# Around a lone tyrosine: a three-helix minibinder on an Absicoccus phage protein

One tyrosine stands out at this site. It is the only aromatic residue in a target surface otherwise built from small aliphatic side chains, serines, lysines and a few acids. The target is a phage protein from Absicoccus, and the sequence shown may be only one of its domains. The binder is a 64-residue minibinder.

Target sequence: MNTMQLEINGKEYTFKASIAFMRDLNKKVKEKANDRDVDVGMIYSLAGVIDRDIEALIDVLYAMNINFTPRIKKETLESYIEDCEDIDGLFDEVTDFLSKANVSKAKMKQLMDAIKKNQKGTK

Starting binder: MILTFEEFAKANGSGYSERAIVALYKVYLYFAKKNGEITDEEFEEFIEEMKENADRVLEALKKQ

Modelled complex:
């Protein structure tokens, strides 16, 4: 079971890059931009946390808790992040967790393989 | 060898939105760093190169 935990205000919260998480991200994108943009929710989430984007971090963590008890309030998560002493460490942990998640591994491998194929095709 | 943003966007950008192309390049660089192909310093250099050239490169792709 691939989960991560954070202790926030004395409570332990559980997070997972689950199918429910992916569904929530895709709902926010609303519509397919074109055939290649269909699965961009994960790409945008990963790119956002790579960028150290605070709003991306909040949105990712909030969405990853969606089916777990206790449910975190978004305001509680925001306050935790505002007061976090090692914010870079938190970004690194979340980025690494997302990059290794089962729901993202196959898609990332497809993208990286396609990029390498295009490089070979040009040379 | 690690592609610049312009090389990456020309080779892989067709069919993606501008936002998606930028996001994909960041992920590409992240995995290159994790795999040891570039250092942390090189990662930041590629990010800055992308930022300096993004508007020009993305505009050129619209005209294809």

The structures are models, and every effect on binding described here comes from a computed interface score, not from an experiment.

The tyrosine is target Y44. In the starting design, binder residues R19, A20 and A23 lay against it. Further along binder helix 2, V27, Y28, Y30 and F31 covered a mostly nonpolar strip of the target, while K26 and K34 paired with target D51 and D96. Binder helix 1 met the target near I115 and N118.

## The helix 2 face and the loop before it

The first mutant carried Y16F + S17K + V27Y. In the starting design, Y16 and S17 made only light contact, with target R36 and L111 and with target Y44 respectively, while V27 sat against target L46, A47 and M108. The affinity flag for this mutant was down, by a large predicted margin, and the starting design remained the running best. The model no longer placed the binder with confidence, so there were no new contacts to read. A likely factor is the bulk of tyrosine where the smaller valine had fitted.

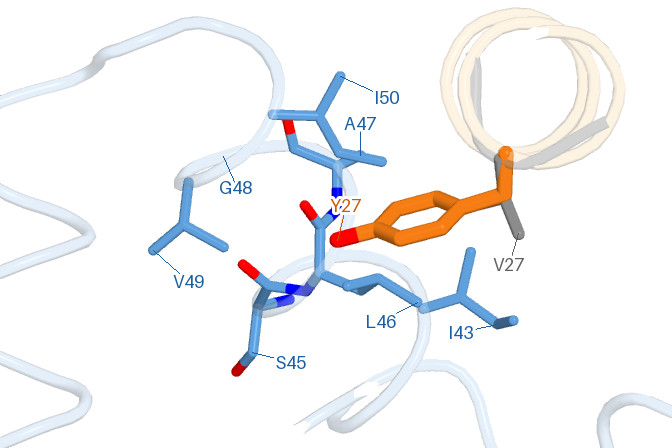
Close-up of V27Y laid onto the earlier pose, with the old side chain gray, the new one orange and target residues I43, L46, A47 and I50 among those in blue. Throughout, dashed lines are the polar contacts of just the one model drawn; the text follows the consensus of the predictions, so the two can differ.

The second mutant combined S14D + Y28N + F31W. S14 had no steady partner on the target. Y28 rested on target M112 and I115, and F31 on target S99 and M108. Under these swaps the predicted affinity moved sharply downward, and the running best stood. Again no dependable placement emerged. Asparagine is smaller and more polar than tyrosine, so it probably offered M112 and I115 less.

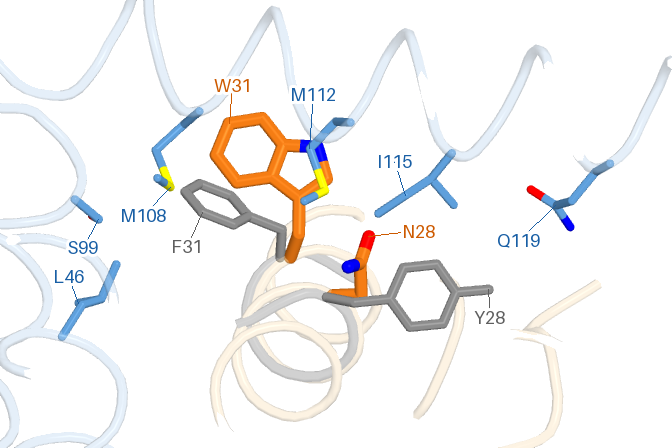
Close-up of F31W and Y28N laid onto the earlier pose, with target residues L46, S99, M108, M112, I115 and Q119.

The third mutant, Y16W + Y28Q + F31H, returned to the same region. Y16 still made only its light contact with target R36 and L111, and Y28 and F31 had the partners just described. In the event of these swaps, affinity for the target would probably decrease, and by a lot; the running best was unchanged. The binding pose was lost here too. Both helix swaps put more polar groups against a largely nonpolar patch, which may have contributed.

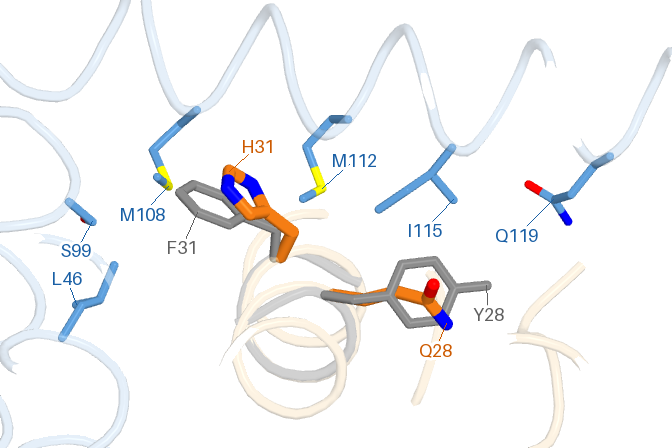
Close-up of F31H and Y28Q laid onto the earlier pose, with target residues L46, S99, M108, M112, I115 and Q119.

## Helix 1 near N118, and position 30

The next mutant was N12D + Y30F. N12 leaned on target I115 and hydrogen-bonded to target N118; Y30 packed against target I50 and T95. The model output was improved binding to the target, and this mutant became the running best. D12 kept a link to N118 through its backbone, and F30 held I50 and T95 while adding S99. Losing the tyrosine hydroxyl probably suited the nonpolar side of that pocket, though the two swaps were not separated.

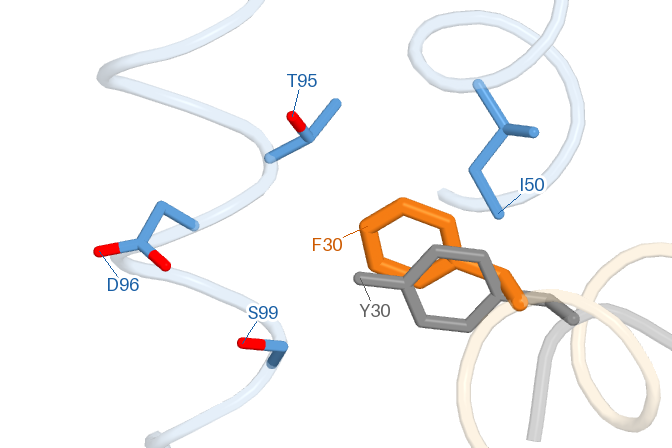
Close-up of Y30F, with target residues I50, T95, D96 and S99.

F8Y + S17T + F30V followed. F8 packed against target L111 and I115, S17 hydrogen-bonded to target E31 and Y44, and F30 covered I50, T95 and S99. Relative to the running best, these swaps greatly weakened the predicted association, and they were dropped. Y8 and T17 kept their partners, but V30 reached only I50. The shorter valine probably left part of the pocket uncovered.

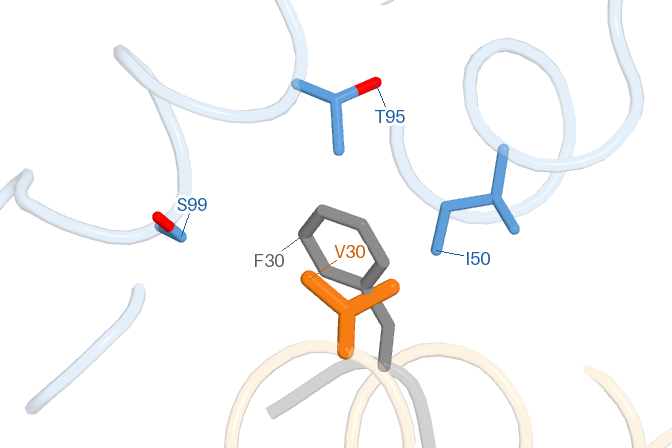
Close-up of F30V, with target residues I50, T95 and S99.

M1S + D12L + L58F came next. M1 and L58 had no steady contact with the target, while D12 offered its backbone hydrogen bond to N118. The affinity flag was up, a plain predicted gain, and all three swaps were carried forward. Yet L12 only grazed target L111, I115 and N118, and positions 1 and 58 still touched nothing steadily. The contacts therefore don't explain the gain, and no single swap can claim it.

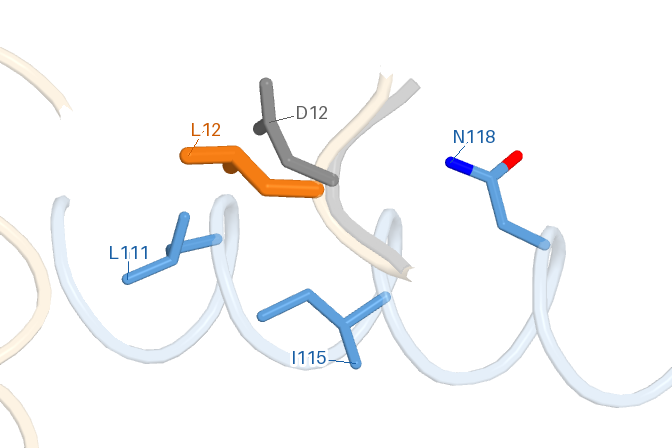
Close-up of D12L, with target residues L111, I115 and N118.

The mutant L12P + A23L + F30L altered three contact positions. L12 had its light touch on L111, I115 and N118, A23 lay on Y44, and F30 on I50 and T95. Under these swaps the predicted affinity dropped far below the running best, which was kept. L23 and L30 actually gained neighbors, A47 and L46 respectively, and P12 packed on N118. Elsewhere, A11 lost its backbone hydrogen bond to N118. Proline fits poorly within a helix, so it is a reasonable suspect.

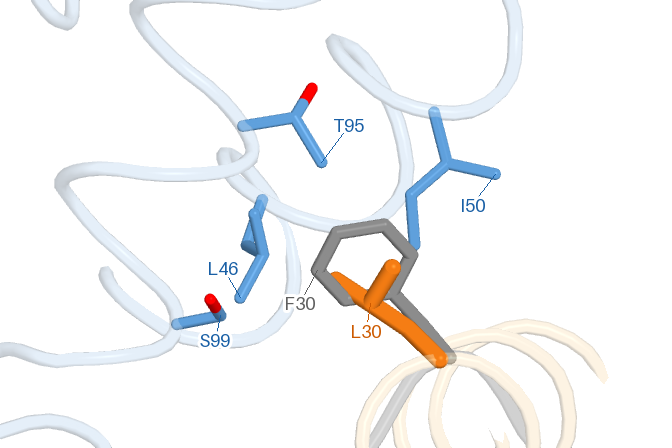
Close-up of F30L, with target residues L46, I50, T95 and S99.

E18D + F30K paired a residue with no steady target contact, E18, with F30 on I50 and T95. In the event of these swaps, affinity would probably decrease, to a plain degree, so the running best stayed. K30 still lay along I50 and T95, but binder K34 now sat close to target K100, a like charge. Placing a charged side chain against I50 was probably unfavorable as well.

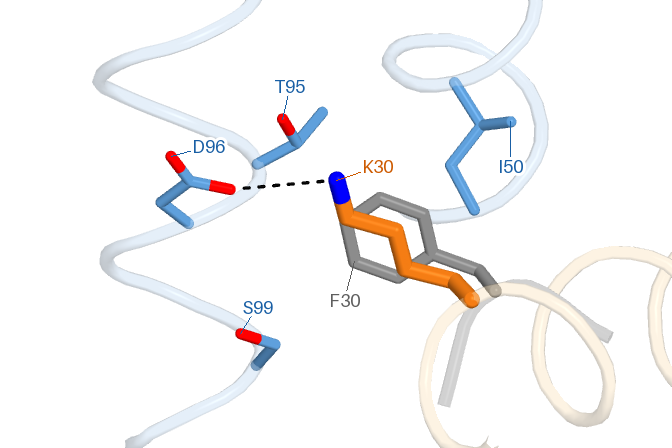
Close-up of F30K, with target residues I50, T95, D96 and S99.

The mutant A11G + G13H + L24A trimmed two side chains and enlarged a third. A11 packed on target I115 and Q119 and hydrogen-bonded to N118 through its backbone; G13 brushed N118; L24 packed on target I43 and L111. The model output was improved binding, a plain gain, and this became the running best. G11 kept the backbone bond to N118, H13 found no steady partner, and A24 made only light contact. Meanwhile L12 now packed firmly on L111 and I115. The smaller side chains may have allowed a closer fit there, but the swaps were not tested apart.

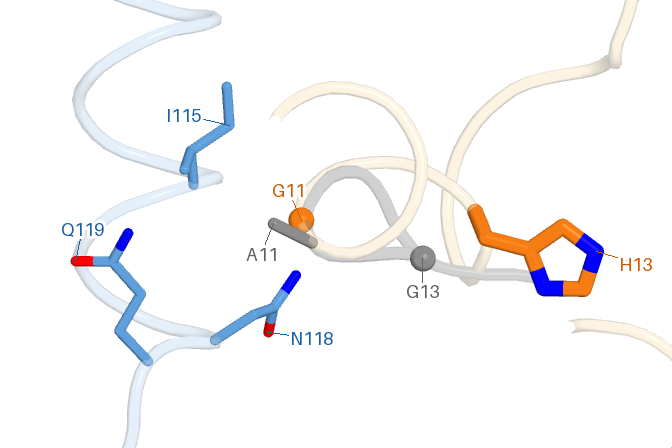
Close-up of A11G and G13H, with target residues I115, N118 and Q119.

## Charged and aromatic partners around Y44 and D96

L12E + R19F + K34Y touched three separate contacts: L12 on L111 and I115, R19 on Y44, and K34 on D96 and S99, with a salt bridge to D96. Relative to the running best, the mutant greatly weakened the predicted association and was set aside. The model could not settle the binder on the surface. Removing the positive charge opposite D96 was a likely cost, alongside the other two changes.

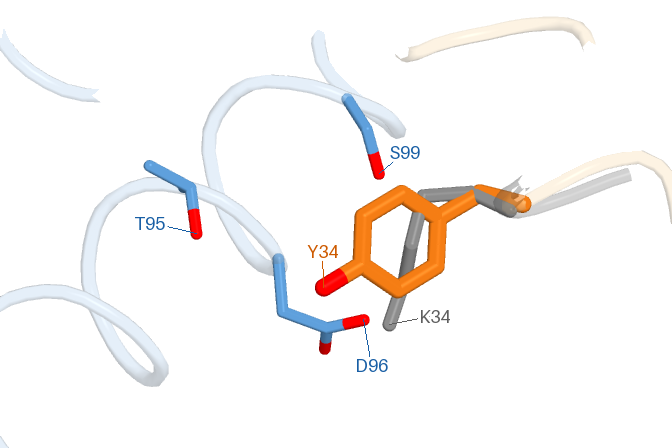
Close-up of K34Y laid onto the earlier pose, with target residues T95, D96 and S99.

In Y16S + A20E + F30I, the old Y16 packed on target V40 and L111, A20 on V40 and Y44 with a backbone hydrogen bond to Y44, and F30 on I50, T95 and S99. The affinity flag was down, with a large predicted loss, and the running best held. S16 only brushed target N34, E20 lost Y44 and I30 lost S99. Serine is probably too small to replace the tyrosine's cover over V40 and L111.

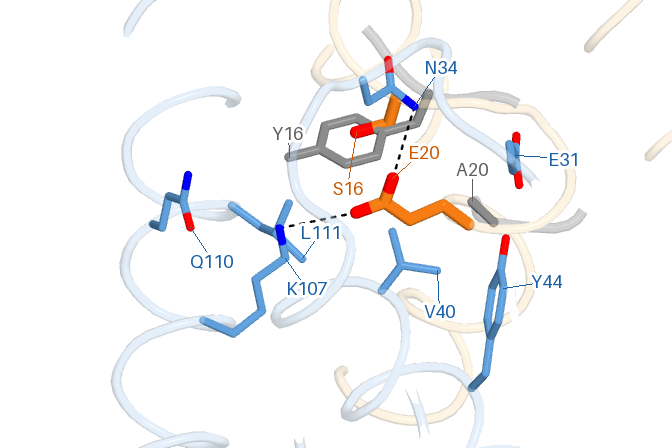
Close-up of A20E and Y16S, with target residues E31, N34, V40, Y44, K107, Q110 and L111.

R19I + A20L + F30Y revisited R19 on Y44, A20 on V40 and Y44, and F30 on I50, T95 and S99. Under these swaps the predicted affinity moved downward, plainly rather than drastically, and the running best remained. I19 still met Y44, L20 added target D37 and I43, and Y30 kept all its partners. However, S17 lost its hydrogen bonds to E31 and Y44. Larger side chains had gained contacts without any predicted benefit, perhaps because the bulkier L20 disturbed the neighboring loop.

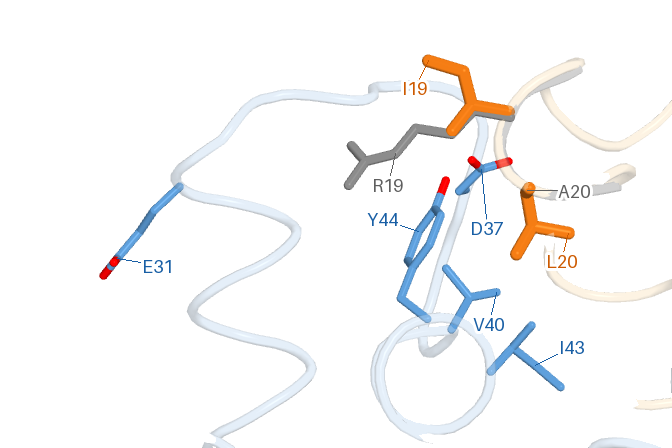
Close-up of A20L and R19I, with target residues E31, D37, V40, I43 and Y44.

## The helix 1 and helix 2 seam over L111

L12I + A24M + F30L involved L12 on L111 and I115, A24 with its light touch on I43, M108 and L111, and F30 on I50, T95 and S99. In the event of these swaps, affinity would probably decrease by a plain amount, and the running best was retained. I12 kept both partners and M24 packed on L111, but L30 held only I50. The loss of aromatic cover at position 30 is one plausible reason.

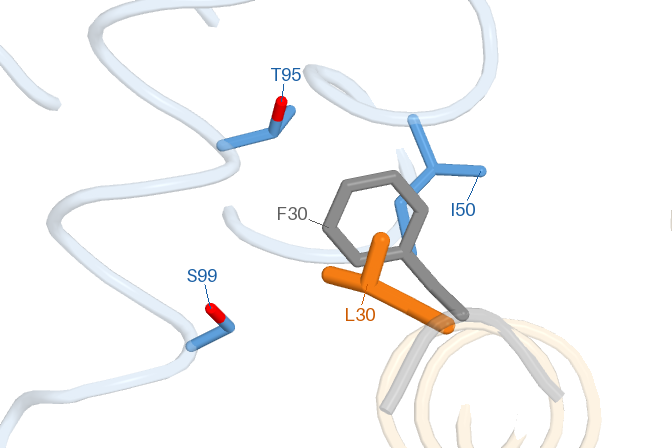
Close-up of F30L, with target residues I50, T95 and S99.

G11L + A24Q + F43W started from G11's backbone bond to N118, A24's light contacts, and F43 barely reaching I50. The model output was impaired binding, a plain drop, and the running best stood. L11 kept the backbone bond and added N118 and Q119, Q24 packed on I43 and L111, and W43 reached no further than before. L12 lost I115 and Y16 lost L111, so the added bulk may have displaced better contacts nearby.

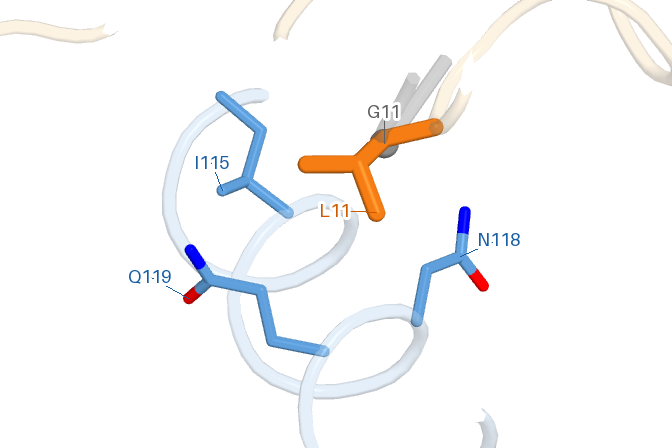
Close-up of G11L, with target residues I115, N118 and Q119.

## The center of helix 2

R19W + K26M + V27F replaced R19 on Y44, K26 on A47 and D51 with its salt bridge to D51, and V27 on L46, A47 and M108. Relative to the running best, this mutant's predicted association was far weaker, and it was not kept. No trustworthy pose remained. Methionine cannot supply the charge that K26 offered D51, which probably mattered.

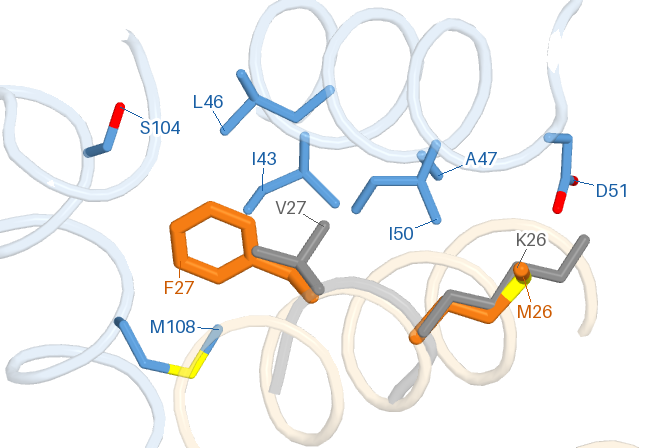
Close-up of V27F and K26M laid onto the earlier pose, with target residues I43, L46, A47, I50, D51, S104 and M108.

Y16T + F31Y + F43W affected Y16 on V40 and L111, F31 on S99, S104 and M108, and the marginal F43. The affinity flag was down, again by a large predicted margin, so the running best was unchanged. The binder settled in a different pose: T16 hydrogen-bonded to target D53, Y31 packed on target K107, and W43 touched nothing steadily. With the whole pose changed, the contacts cannot assign the loss to one swap.

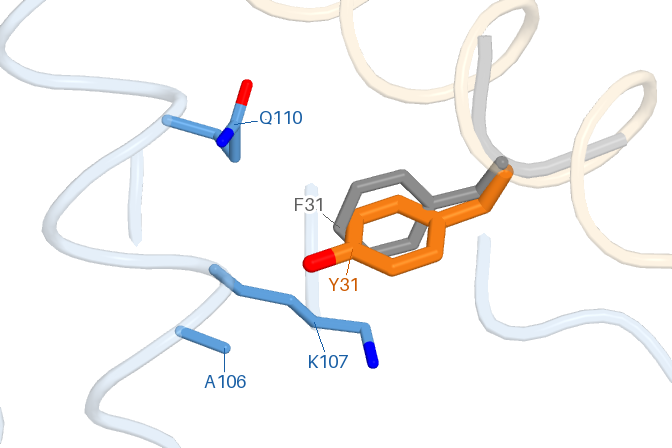
Close-up of F31Y, the old binder laid onto the new pose, with target residues A106, K107 and Q110.

Y16E + R19Y + F31R changed Y16 on V40 and L111, R19 on Y44, and F31 on S99, S104 and M108. Under these swaps the predicted affinity moved a long way downward, leaving the running best in place. The modelled interface was not reliable enough to read. Arginine at 31 would put a positive charge in an area that already contains target lysines, a probable source of repulsion.

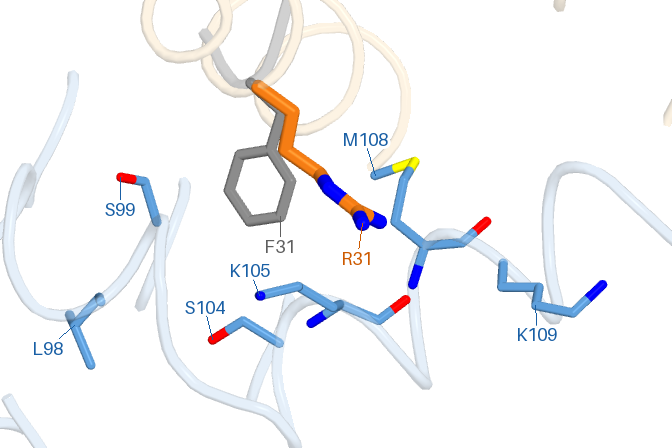
Close-up of F31R laid onto the earlier pose, with target residues L98, S99, S104, K105, M108 and K109.

F8R + K26F exchanged F8, which packed on I115, and K26, with its salt bridge to D51 and its packing on A47. In the event of these swaps, affinity would probably decrease greatly, and the running best was kept. The predicted placement fell apart. Arginine is a poor match for nonpolar I115, and phenylalanine leaves D51 without its charged partner; either could have contributed.

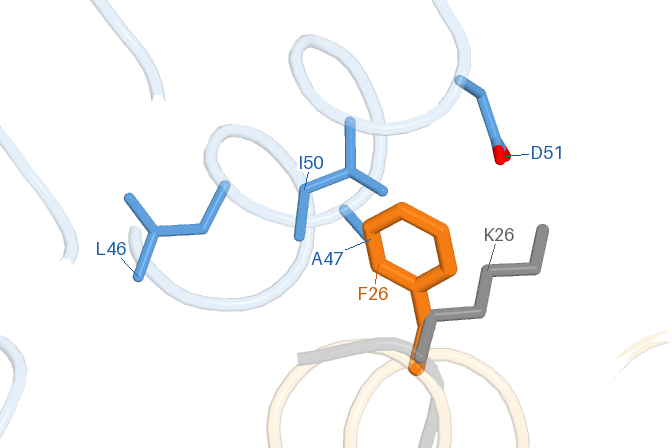
Close-up of K26F laid onto the earlier pose, with target residues L46, A47, I50 and D51.

## What this target wants from a binder

The overall best was the A11G + G13H + L24A mutant, which also carried M1S, D12L, Y30F and L58F. Its predicted binding was far stronger than that of the starting design.

Final binder: SILTFEEFAKGLHSGYSERAIVAAYKVYLFFAKKNGEITDEEFEEFIEEMKENADRVFEALKKQ

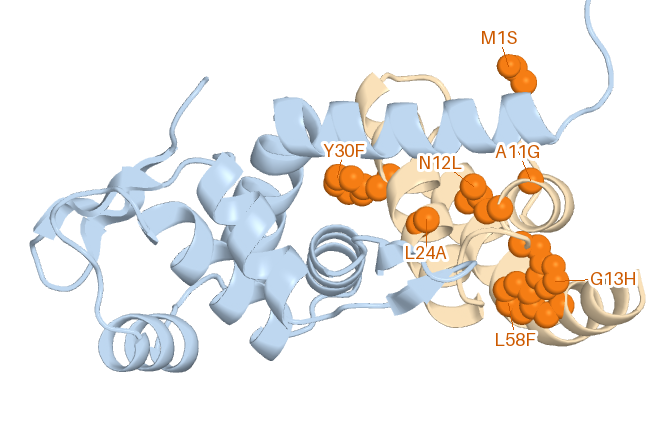
The whole final complex, with the target pale blue, the binder pale orange and the side chains that differ from the start shown as orange spheres.

The predictions favor a helix 2 with a nonpolar, partly aromatic face and a positive charge on each side of it. Position 30 is the best sampled: phenylalanine over I50, T95 and S99 outlasted tyrosine, valine, leucine, isoleucine and lysine, though always with other swaps present. F31 likewise resisted tryptophan, histidine, tyrosine and arginine, and V27 resisted larger aromatics. K26 and K34 are best left as lysines facing D51 and D96.

Around Y44, the predictions favor R19 with small alanines at 20 and 23, and Y16 alongside over V40 and L111. On helix 1, F8 and L12 supply nonpolar cover for I115, with L12 also reaching L111, while slim residues at 11 and 24 appear to suit the seam. Proline or glutamate at 12 is best avoided.

Two cautions apply. Nearly every lesson comes from combined swaps, so the share owed to each residue is uncertain. And extra contacts were no guarantee: several mutants gained them and were still predicted to bind less well.